Researcher: The binder covers a patch of loops, helix and strand on our target, a nucleotidyltransferase from a Chthoniobacterales bacterium.

The target sequence is MPEKVPRTDFSRALKALTSQPIEFVLIGGLAAIVHGAGRSTYDVDVVYNRTPENFRLIVKALAPFRPYLRGVAPNLPFVLDERTLRNGLNFTLLTAIGGIDLLGEVAGGTYRDLVPHARRVRGFGCEFLAINLDKLIELKRFAGRAKDQEVIAELEALRQDKIASAEQKRPDHF

The starting 80-residue minibinder is MLSKRLEKQFKRFLRFYYSLAPHAKSEKEAKELLEALLNQFIKEYGVTKKEQKELKKLMRKEFKKIVKKHKRRWRRRRGY

Here is the predicted structure of the unmutated complex.
Amino acid sequence: MPEKVPRTDFSRALKALTSQPIEFVLIGGLAAIVHGAGRSTYDVDVVYNRTPENFRLIVKALAPFRPYLRGVAPNLPFVLDERTLRNGLNFTLLTAIGGIDLLGEVAGGTYRDLVPHARRVRGFGCEFLAINLDKLIELKRFAGRAKDQEVIAELEALRQDKIASAEQKRPDHF
Amino acid sequence: MLSKRLEKQFKRFLRFYYSLAPHAKSEKEAKELLEALLNQFIKEYGVTKKEQKELKKLMRKEFKKIVKKHKRRWRRRRGY
Repeated sequence: MPEKVPRTDFSRALKALTSQPIEFVLIGGLAAIVHGAGRSTYDVDVVYNRTPENFRLIVKALAPFRPYLRGVAPNLPFVLDERTLRNGLNFTLLTAIGGIDLLGEVAGGTYRDLVPHARRVRGFGCEFLAINLDKLIELKRFAGRAKDQEVIAELEALRQDKIASAEQKRPDHF
Repeated sequence: MLSKRLEKQFKRFLRFYYSLAPHAKSEKEAKELLEALLNQFIKEYGVTKKEQKELKKLMRKEFKKIVKKHKRRWRRRRGY
């Protein structure tokens, strides 16, 4: 029988992640929503910087929510600690506050590769870095998933809309 | 056989599994954990069926090493 997974409380998840000075960039479906996409998503996807200090901060922020790995029975041994973060790379976590994906590397690169393409945004009652629209489209294309084709088209339309709006606001030459 | 990139990711996978396996209560639990984690790896990296056979063969070899290393601890836990 399929086991129900708690829906992610995005505000609580982002507040947990921003409760410490964790280096991360929001990507994925929630980043698309931040850019105005009209779609649902179930997880918070972040690319996190893989440094010892950042591991410590992530553990402090998330360990209280009893994280375990999606697709791994919760009774099997998993502990989110500095050692598991150091030894792993990408973690698809289920927590008491929802699904949180900690991605050390994606097809588009690492935290260091993505930060120049991120901007600080305010949403869900907190501030954080989110990947910009151009890079988000690129990341979705790298993933190559069939389910993302409609999302890519929507994001491309949003990008085109923002370009047209910016050009419309420029002063007339006459 | 395995691409250079997949081989690198598999070595990281092994280190990750080795960090968790000692916390298993039994050989059965360690094997269940391995199978769950390997399925996630296969899905994450788009591993082909041909590559899956090779990975499972490698993991069977590595699992024997883990069982050998932790045999006494898992025996004591069962009250041998």

How do they meet?

Modeller: The binder's first two helices lie across a largely nonpolar surface that includes target L69, V72, L76, P77, F78 and F91. All structures and outcomes here come from a prediction model, and real binding may differ. Each step is compared with the reference, the best design so far.

Researcher: What happens with R to D at position 12 and Y to M at 45 in the binder?

Modeller: The pair is expected to reduce affinity sharply, and no reliable pose emerges. Binder R12, in helix 1, hydrogen bonds to the backbone of target G88 and packs against L89, despite the nearby positive charge of target R50. Aspartate removes that repulsion but probably cannot replace the bond. Binder Y45 only grazes target L89.

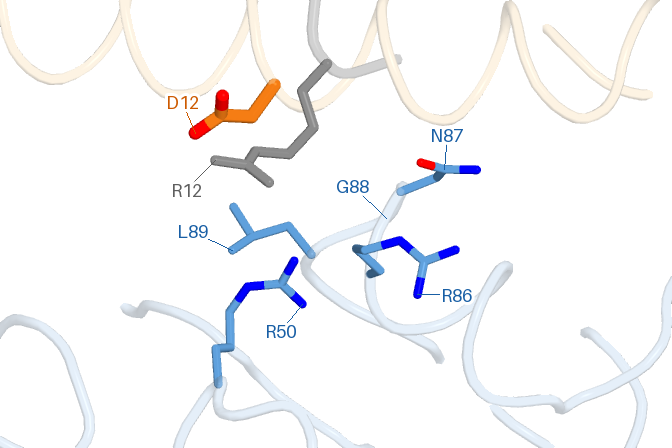
R to D at position 12 near target R50, G88 and L89, with the old side chain gray, the new one orange and target residues blue. Only one of the repeated predictions is pictured each time, with dashes for its possible hydrogen bonds; the text follows the consensus of the predictions, so the two can differ.

Researcher: And R to S at 12, L to Y at 20, A to M at 24 and E to S at 44?

Modeller: This scores far below the reference, with no dependable placement. Besides R12, it replaces binder L20, which rests on target F78, and E44, which hydrogen bonds to target N90. The binder's loop residue A24 just brushes target P77. Any of the four could contribute.

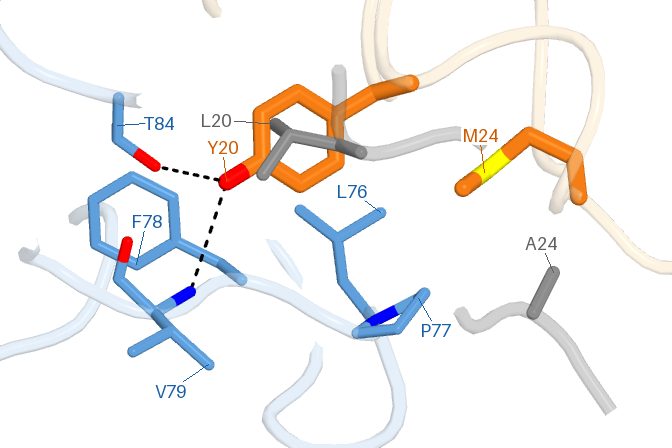
L to Y at 20 and A to M at 24, beside target P77 and F78.

Researcher: H to A at 23, E to I at 29, E to R at 32 and L to F at 33?

Modeller: Together they are predicted to be very harmful. All four original residues lean on the target's L76 and P77 loop. Reshaping them at once may spoil the fit, but the pose is too uncertain to say how.

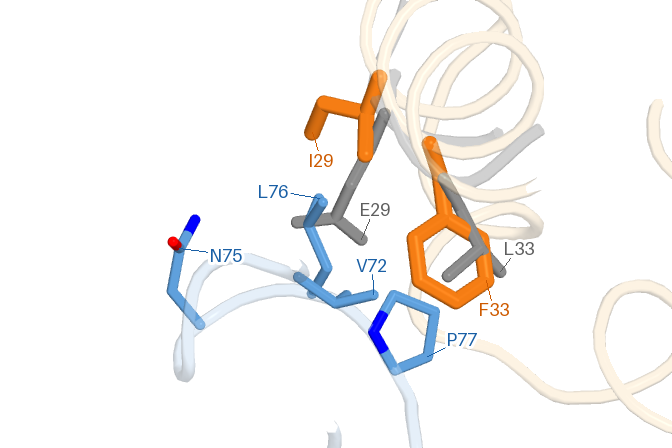
E to I at 29 and L to F at 33, overlaid on the earlier pose near target L76 and P77.

Researcher: What about R to A at 15, E to R at both 29 and 32, and L to I at 33?

Modeller: Binding is predicted to diminish greatly, without a credible pose. Binder R15 hardly reaches target N87. The other substitutions reverse two charges and add a branch near the backbone where helix 2 meets target L76 and P77, possibly disturbing that packing.

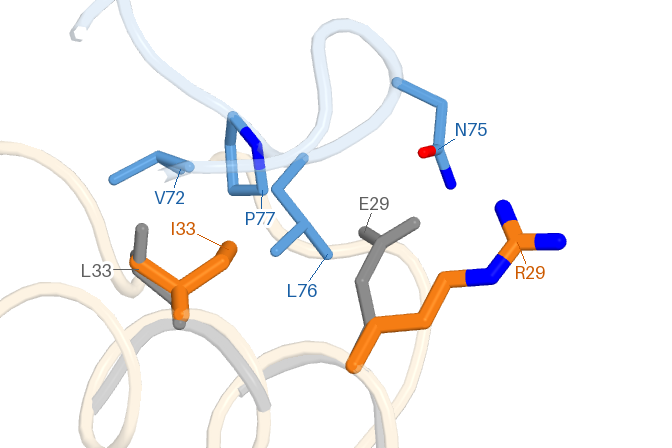
E to R at 29 and L to I at 33, overlaid on the earlier pose near target L76 and P77.

Researcher: L to M at 20, E to D at 29, L to F at 37 and Q to N at 40?

Modeller: The set scores far below the reference and finds no clear position. Shorter side chains might miss binder Q40's hydrogen bond to the target R70 backbone and E29's packing on target L76 and P77. Position 37 gains bulk beside target L69 and V72. Methionine's effect cannot be separated out.

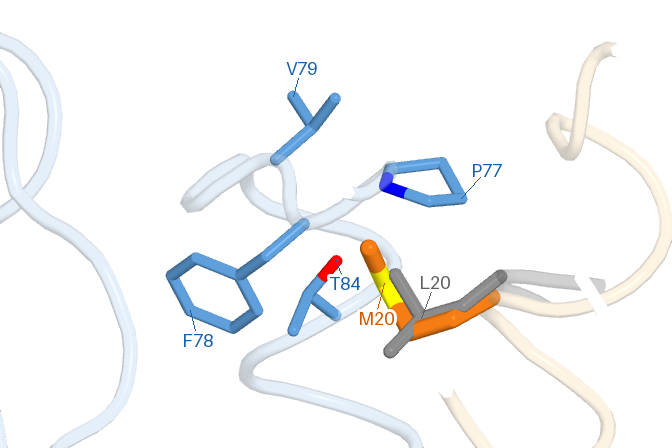
L to M at 20, near target P77, F78 and T84.

Researcher: F to I at 16, L to I at 20 and E to A at 32?

Modeller: A large drop in affinity is expected, with the pose unresolved. Binder F16 nestles among target L69, F78, T84, N87, G88 and F91. Isoleucine probably cannot fill that space like a flat ring, though the other substitutions also alter contacts with target F78 and L76.

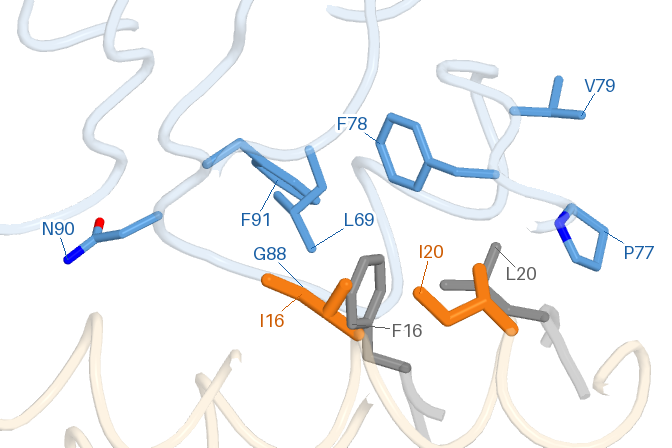
F to I at 16 and L to I at 20, near target L69, F78 and F91.

Researcher: L to S at 20, H to W at 23 and E to W at 32?

Modeller: These are predicted to be strongly harmful, leaving no trustworthy pose. Serine offers target F78 little nonpolar surface, and two tryptophans may crowd target P77 and L76.

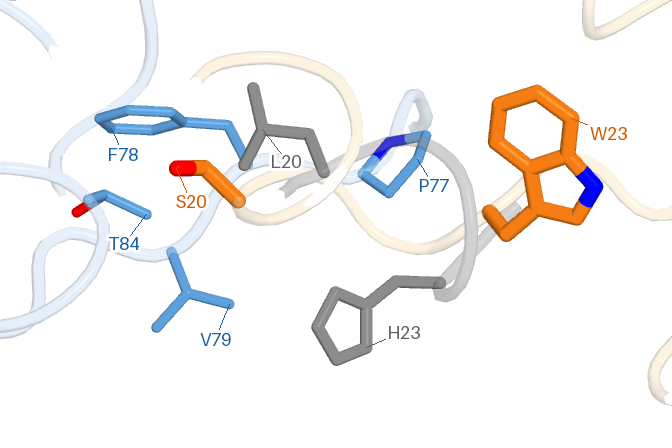
L to S at 20 and H to W at 23, overlaid on the earlier pose near target P77 and F78.

Researcher: S to A at 19, Q to M at 40 and Y to I at 45?

Modeller: They are predicted to be harmless, scoring about level, and the reference stays. Binder residue 19 shifts its packing from target N87 to R83. Methionine trades the hydrogen bond to target R70 for packing on L69 and G71, while isoleucine makes no lasting contact. Gains and losses may cancel.

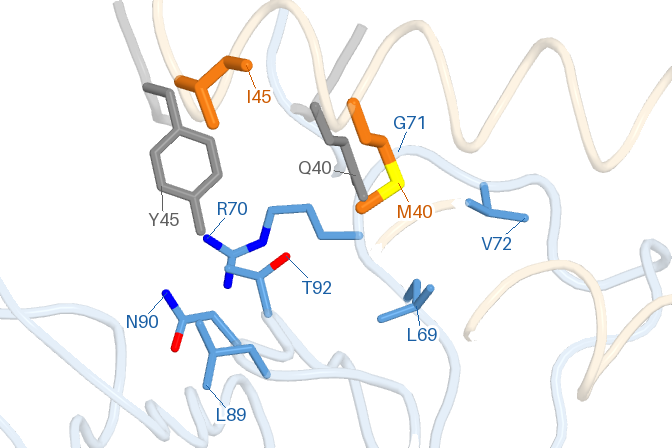
Q to M at 40 and Y to I at 45, with target L69, R70, G71 and L89.

Researcher: R to M at 12, L to F at 20, A to M at 36 and Q to K at 40?

Modeller: This is predicted to diminish binding severely, and placement is unreliable. Methionine's side chain cannot donate R12's hydrogen bond. Binder residues 20 and 36 also grow against target F78 and V72, and lysine brings positive charge near target R70.

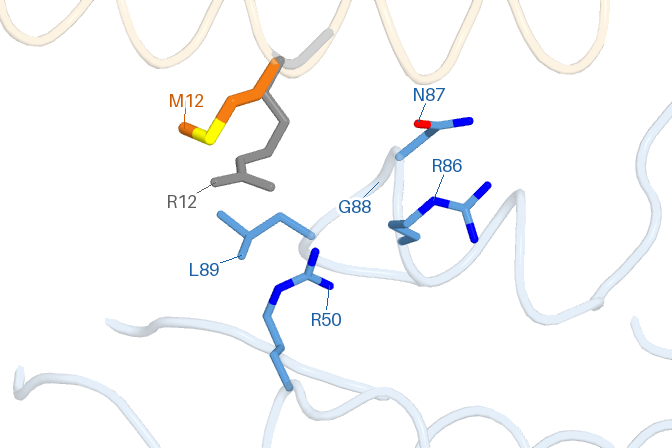
R to M at 12, overlaid on the earlier pose near target R50, G88 and L89.

Researcher: R to N at 12 with A to D at 36?

Modeller: It scores far below the reference, again lacking a firm pose. Asparagine can donate a hydrogen bond but may fall short of target G88, while aspartate puts a charge against the target's nonpolar V72.

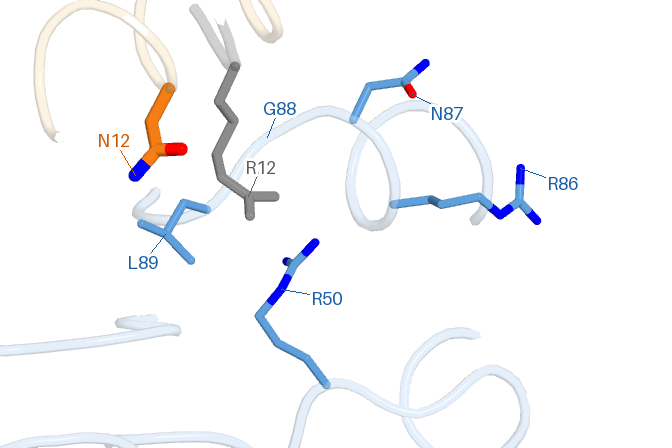
R to N at 12, near target R50, G88 and L89.

Researcher: R to F at 5, H to E at 23 and L to F at 33?

Modeller: This is expected to enhance affinity and becomes the reference. Binder R5 has no steady partner, whereas F5 packs on target E105, V106 and A107. The pose shifts: binder K8 forms a salt bridge with target E105, Q9 hydrogen bonds to target N90, and Y17 meets target L69. Meanwhile, binder residues 23, 29, 32 and 33 loosen their hold on the target's L76 and P77 loop. The new contacts along helix 1 plausibly outweigh that.

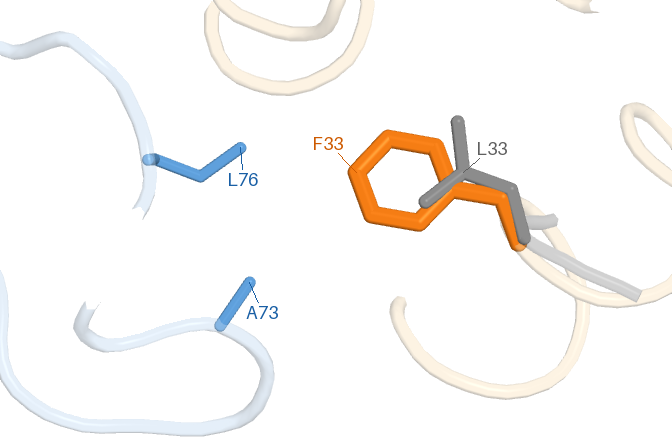
L to F at 33 near target A73 and L76, with the old binder overlaid on the new pose.

Researcher: From there, F to Y at 5, F to Y at 33, A to P at 36 and E to D at 44?

Modeller: The combination is predicted to be harmful. Binder Y33 gains packing on target L76 and P77, P36 on target V72, and D44 hydrogen bonds to target T92. However, binder residues 5 and 40 lose target E105 and G71, respectively. Proline may also strain helix 2, since the contacts alone do not explain the decline.

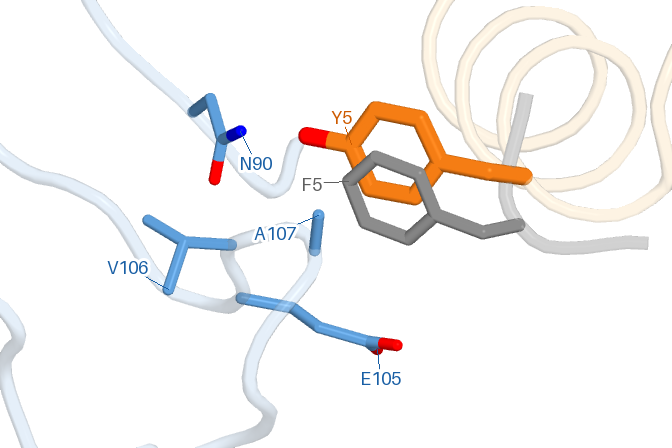
F to Y at 5, beside target E105, V106 and A107.

Researcher: K to H at 8 and F to Y at 16?

Modeller: Affinity is expected to fall steeply, with no convincing pose. Histidine, shorter and mostly neutral, is unlikely to keep the salt bridge to target E105. Tyrosine adds a hydroxyl that may not suit the site by target F78 and F91.

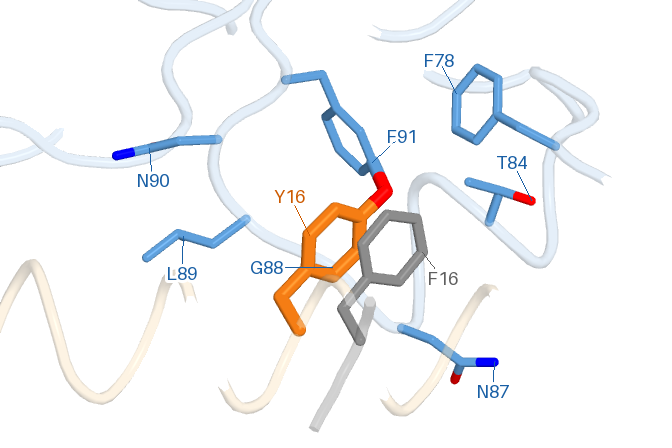
F to Y at 16, among target F78, T84, N87 and F91.

Researcher: L to M at 20, E to Q at 29, E to D at 44 and H to F at 70?

Modeller: These are predicted to boost binding and are carried forward. Binder residue 20 moves from target L76 onto F78 and T84. Previously out of contact, residue 29 now hydrogen bonds to the target N75 backbone and packs on L76 and P77. Binder D44 makes only glancing contact, and F70, in helix 3, nothing steady. Elsewhere, binder S19 engages target R83 and N87, and F33 meets target V72, although binder F5, Y17 and Q40 each lose a contact. A closer fit to the loop may explain the gain.

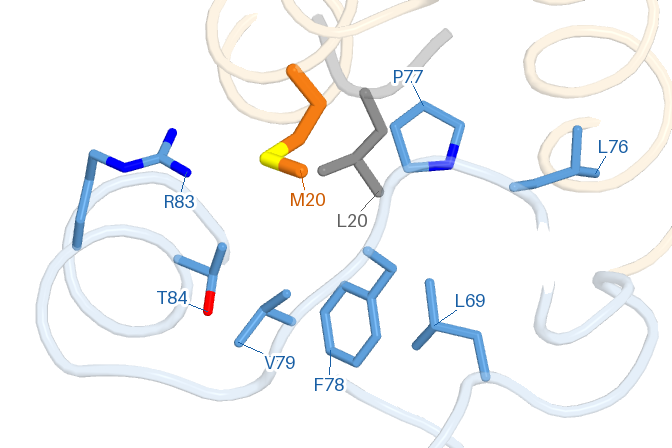
L to M at 20, near target L76, F78 and T84.

Researcher: A to F at 24 and A to G at 36?

Modeller: The pair scores far below the reference, with its pose in doubt. Phenylalanine adds bulk beside target P77. Glycine removes the methyl group resting on target V72 and tends to weaken helices.

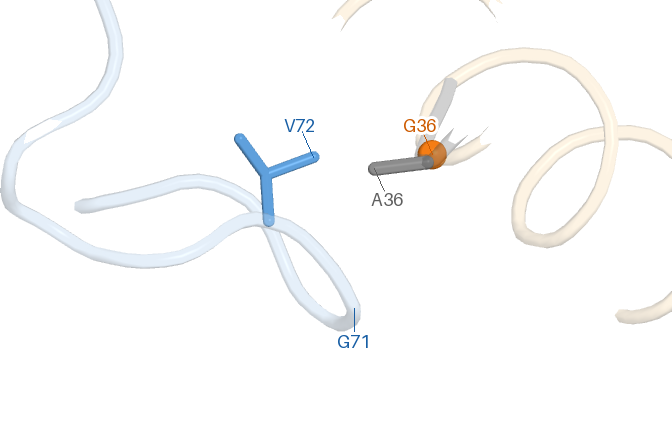
A to G at 36, overlaid on the earlier pose near target G71 and V72.

Researcher: A to F at 24 with L to M at 37?

Modeller: This is predicted to be helpful and becomes the reference. Binder F24 packs on target P77, which alanine only skims, while M37 eases away from target V72. Binder E23 gains a salt bridge with target R83 and E32 regains target L76, though M20 leaves target F78 and T84. Since F24 is accommodated here, glycine is the likelier problem in the previous step.

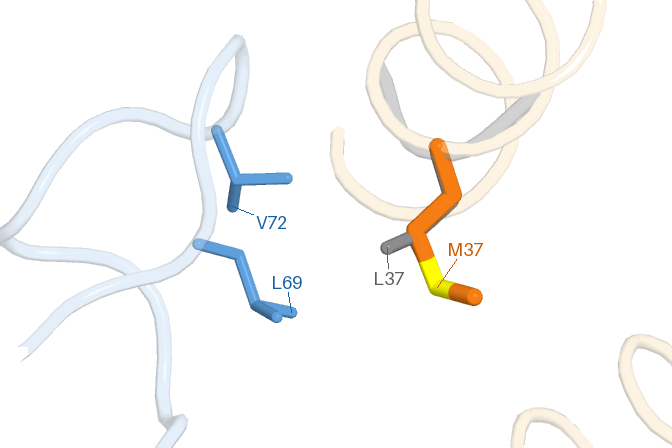
L to M at 37, beside target L69 and V72.

Researcher: R to S at 12, F to P at 33, A to G at 36 and Q to L at 40?

Modeller: They are expected to reduce affinity drastically, and no pose is reliable. Binder F33 by now spans target L69, V72, L76, P77 and F78. Proline removes that ring and, with glycine, probably destabilizes helix 2. The bond to target G88 and packing on target R70 are also at risk.

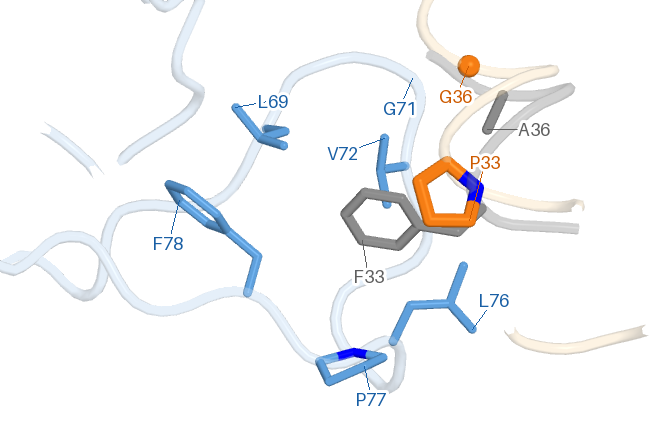
F to P at 33 and A to G at 36, overlaid on the earlier pose near target V72, P77 and F78.

Researcher: F to Y at 5, R to F at 15, F to Y at 16 and Y to N at 45?

Modeller: This scores far below the reference, although a pose survives. Binder Y5 keeps target V106 and A107, F15 gains packing on target N87, and M20 meets target P77. But Y16 loses target L69, and N45 drops the tyrosine's hydrogen bond to target N90. Those losses may contribute, without clearly explaining so large a fall.

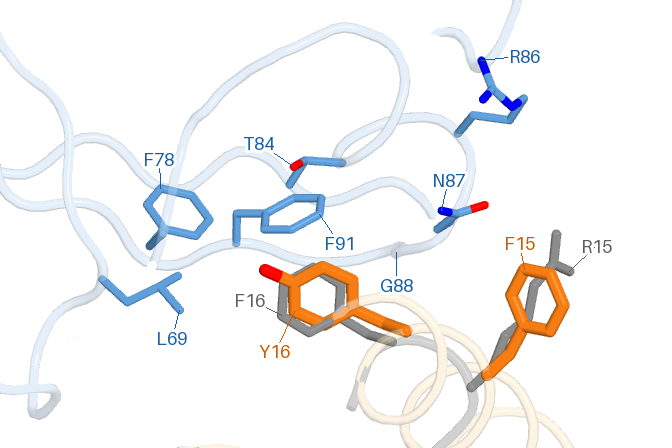
F to Y at 16 and R to F at 15, near target L69, F78, N87 and F91.

Researcher: Which design is best overall?

Modeller: The current reference, which scores far above the start and has a confidently predicted interface. It carries F5, M20, E23, F24, Q29, F33, M37, D44 and F70.

Its sequence is MLSKFLEKQFKRFLRFYYSMAPEFKSEKQAKEFLEAMLNQFIKDYGVTKKEQKELKKLMRKEFKKIVKKFKRRWRRRRGY

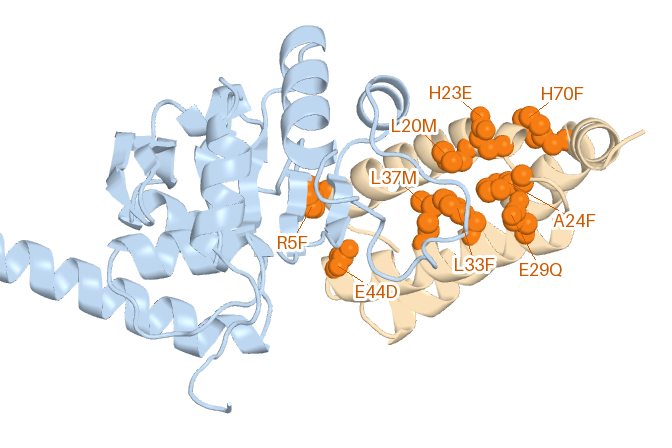
The final complex, with the target pale blue, the binder pale orange and side chains that differ from the start as orange spheres.

Researcher: What does this target want from a binder?

Modeller: The predictions favor phenylalanines at binder positions 16 and 33 on the nonpolar patch around target L69 and F78, with further rings at 5, against target V106 and A107, and 24, against target P77. Small A36 suits target V72, and binder Q29 and E32 pack along target L76. Around this core, they favor binder R12 bonding to target G88, K8 and E23 pairing with target E105 and R83, Q9 and Y45 bonding to target N90, and D44 to target T92.

They argue against replacing binder R12 or F16, even with tyrosine at 16, and against glycine, proline, charge or bulk at 36. These are inferences, because no substitution appears alone, and M20, F24 and F33 each occur in both higher- and lower-scoring designs.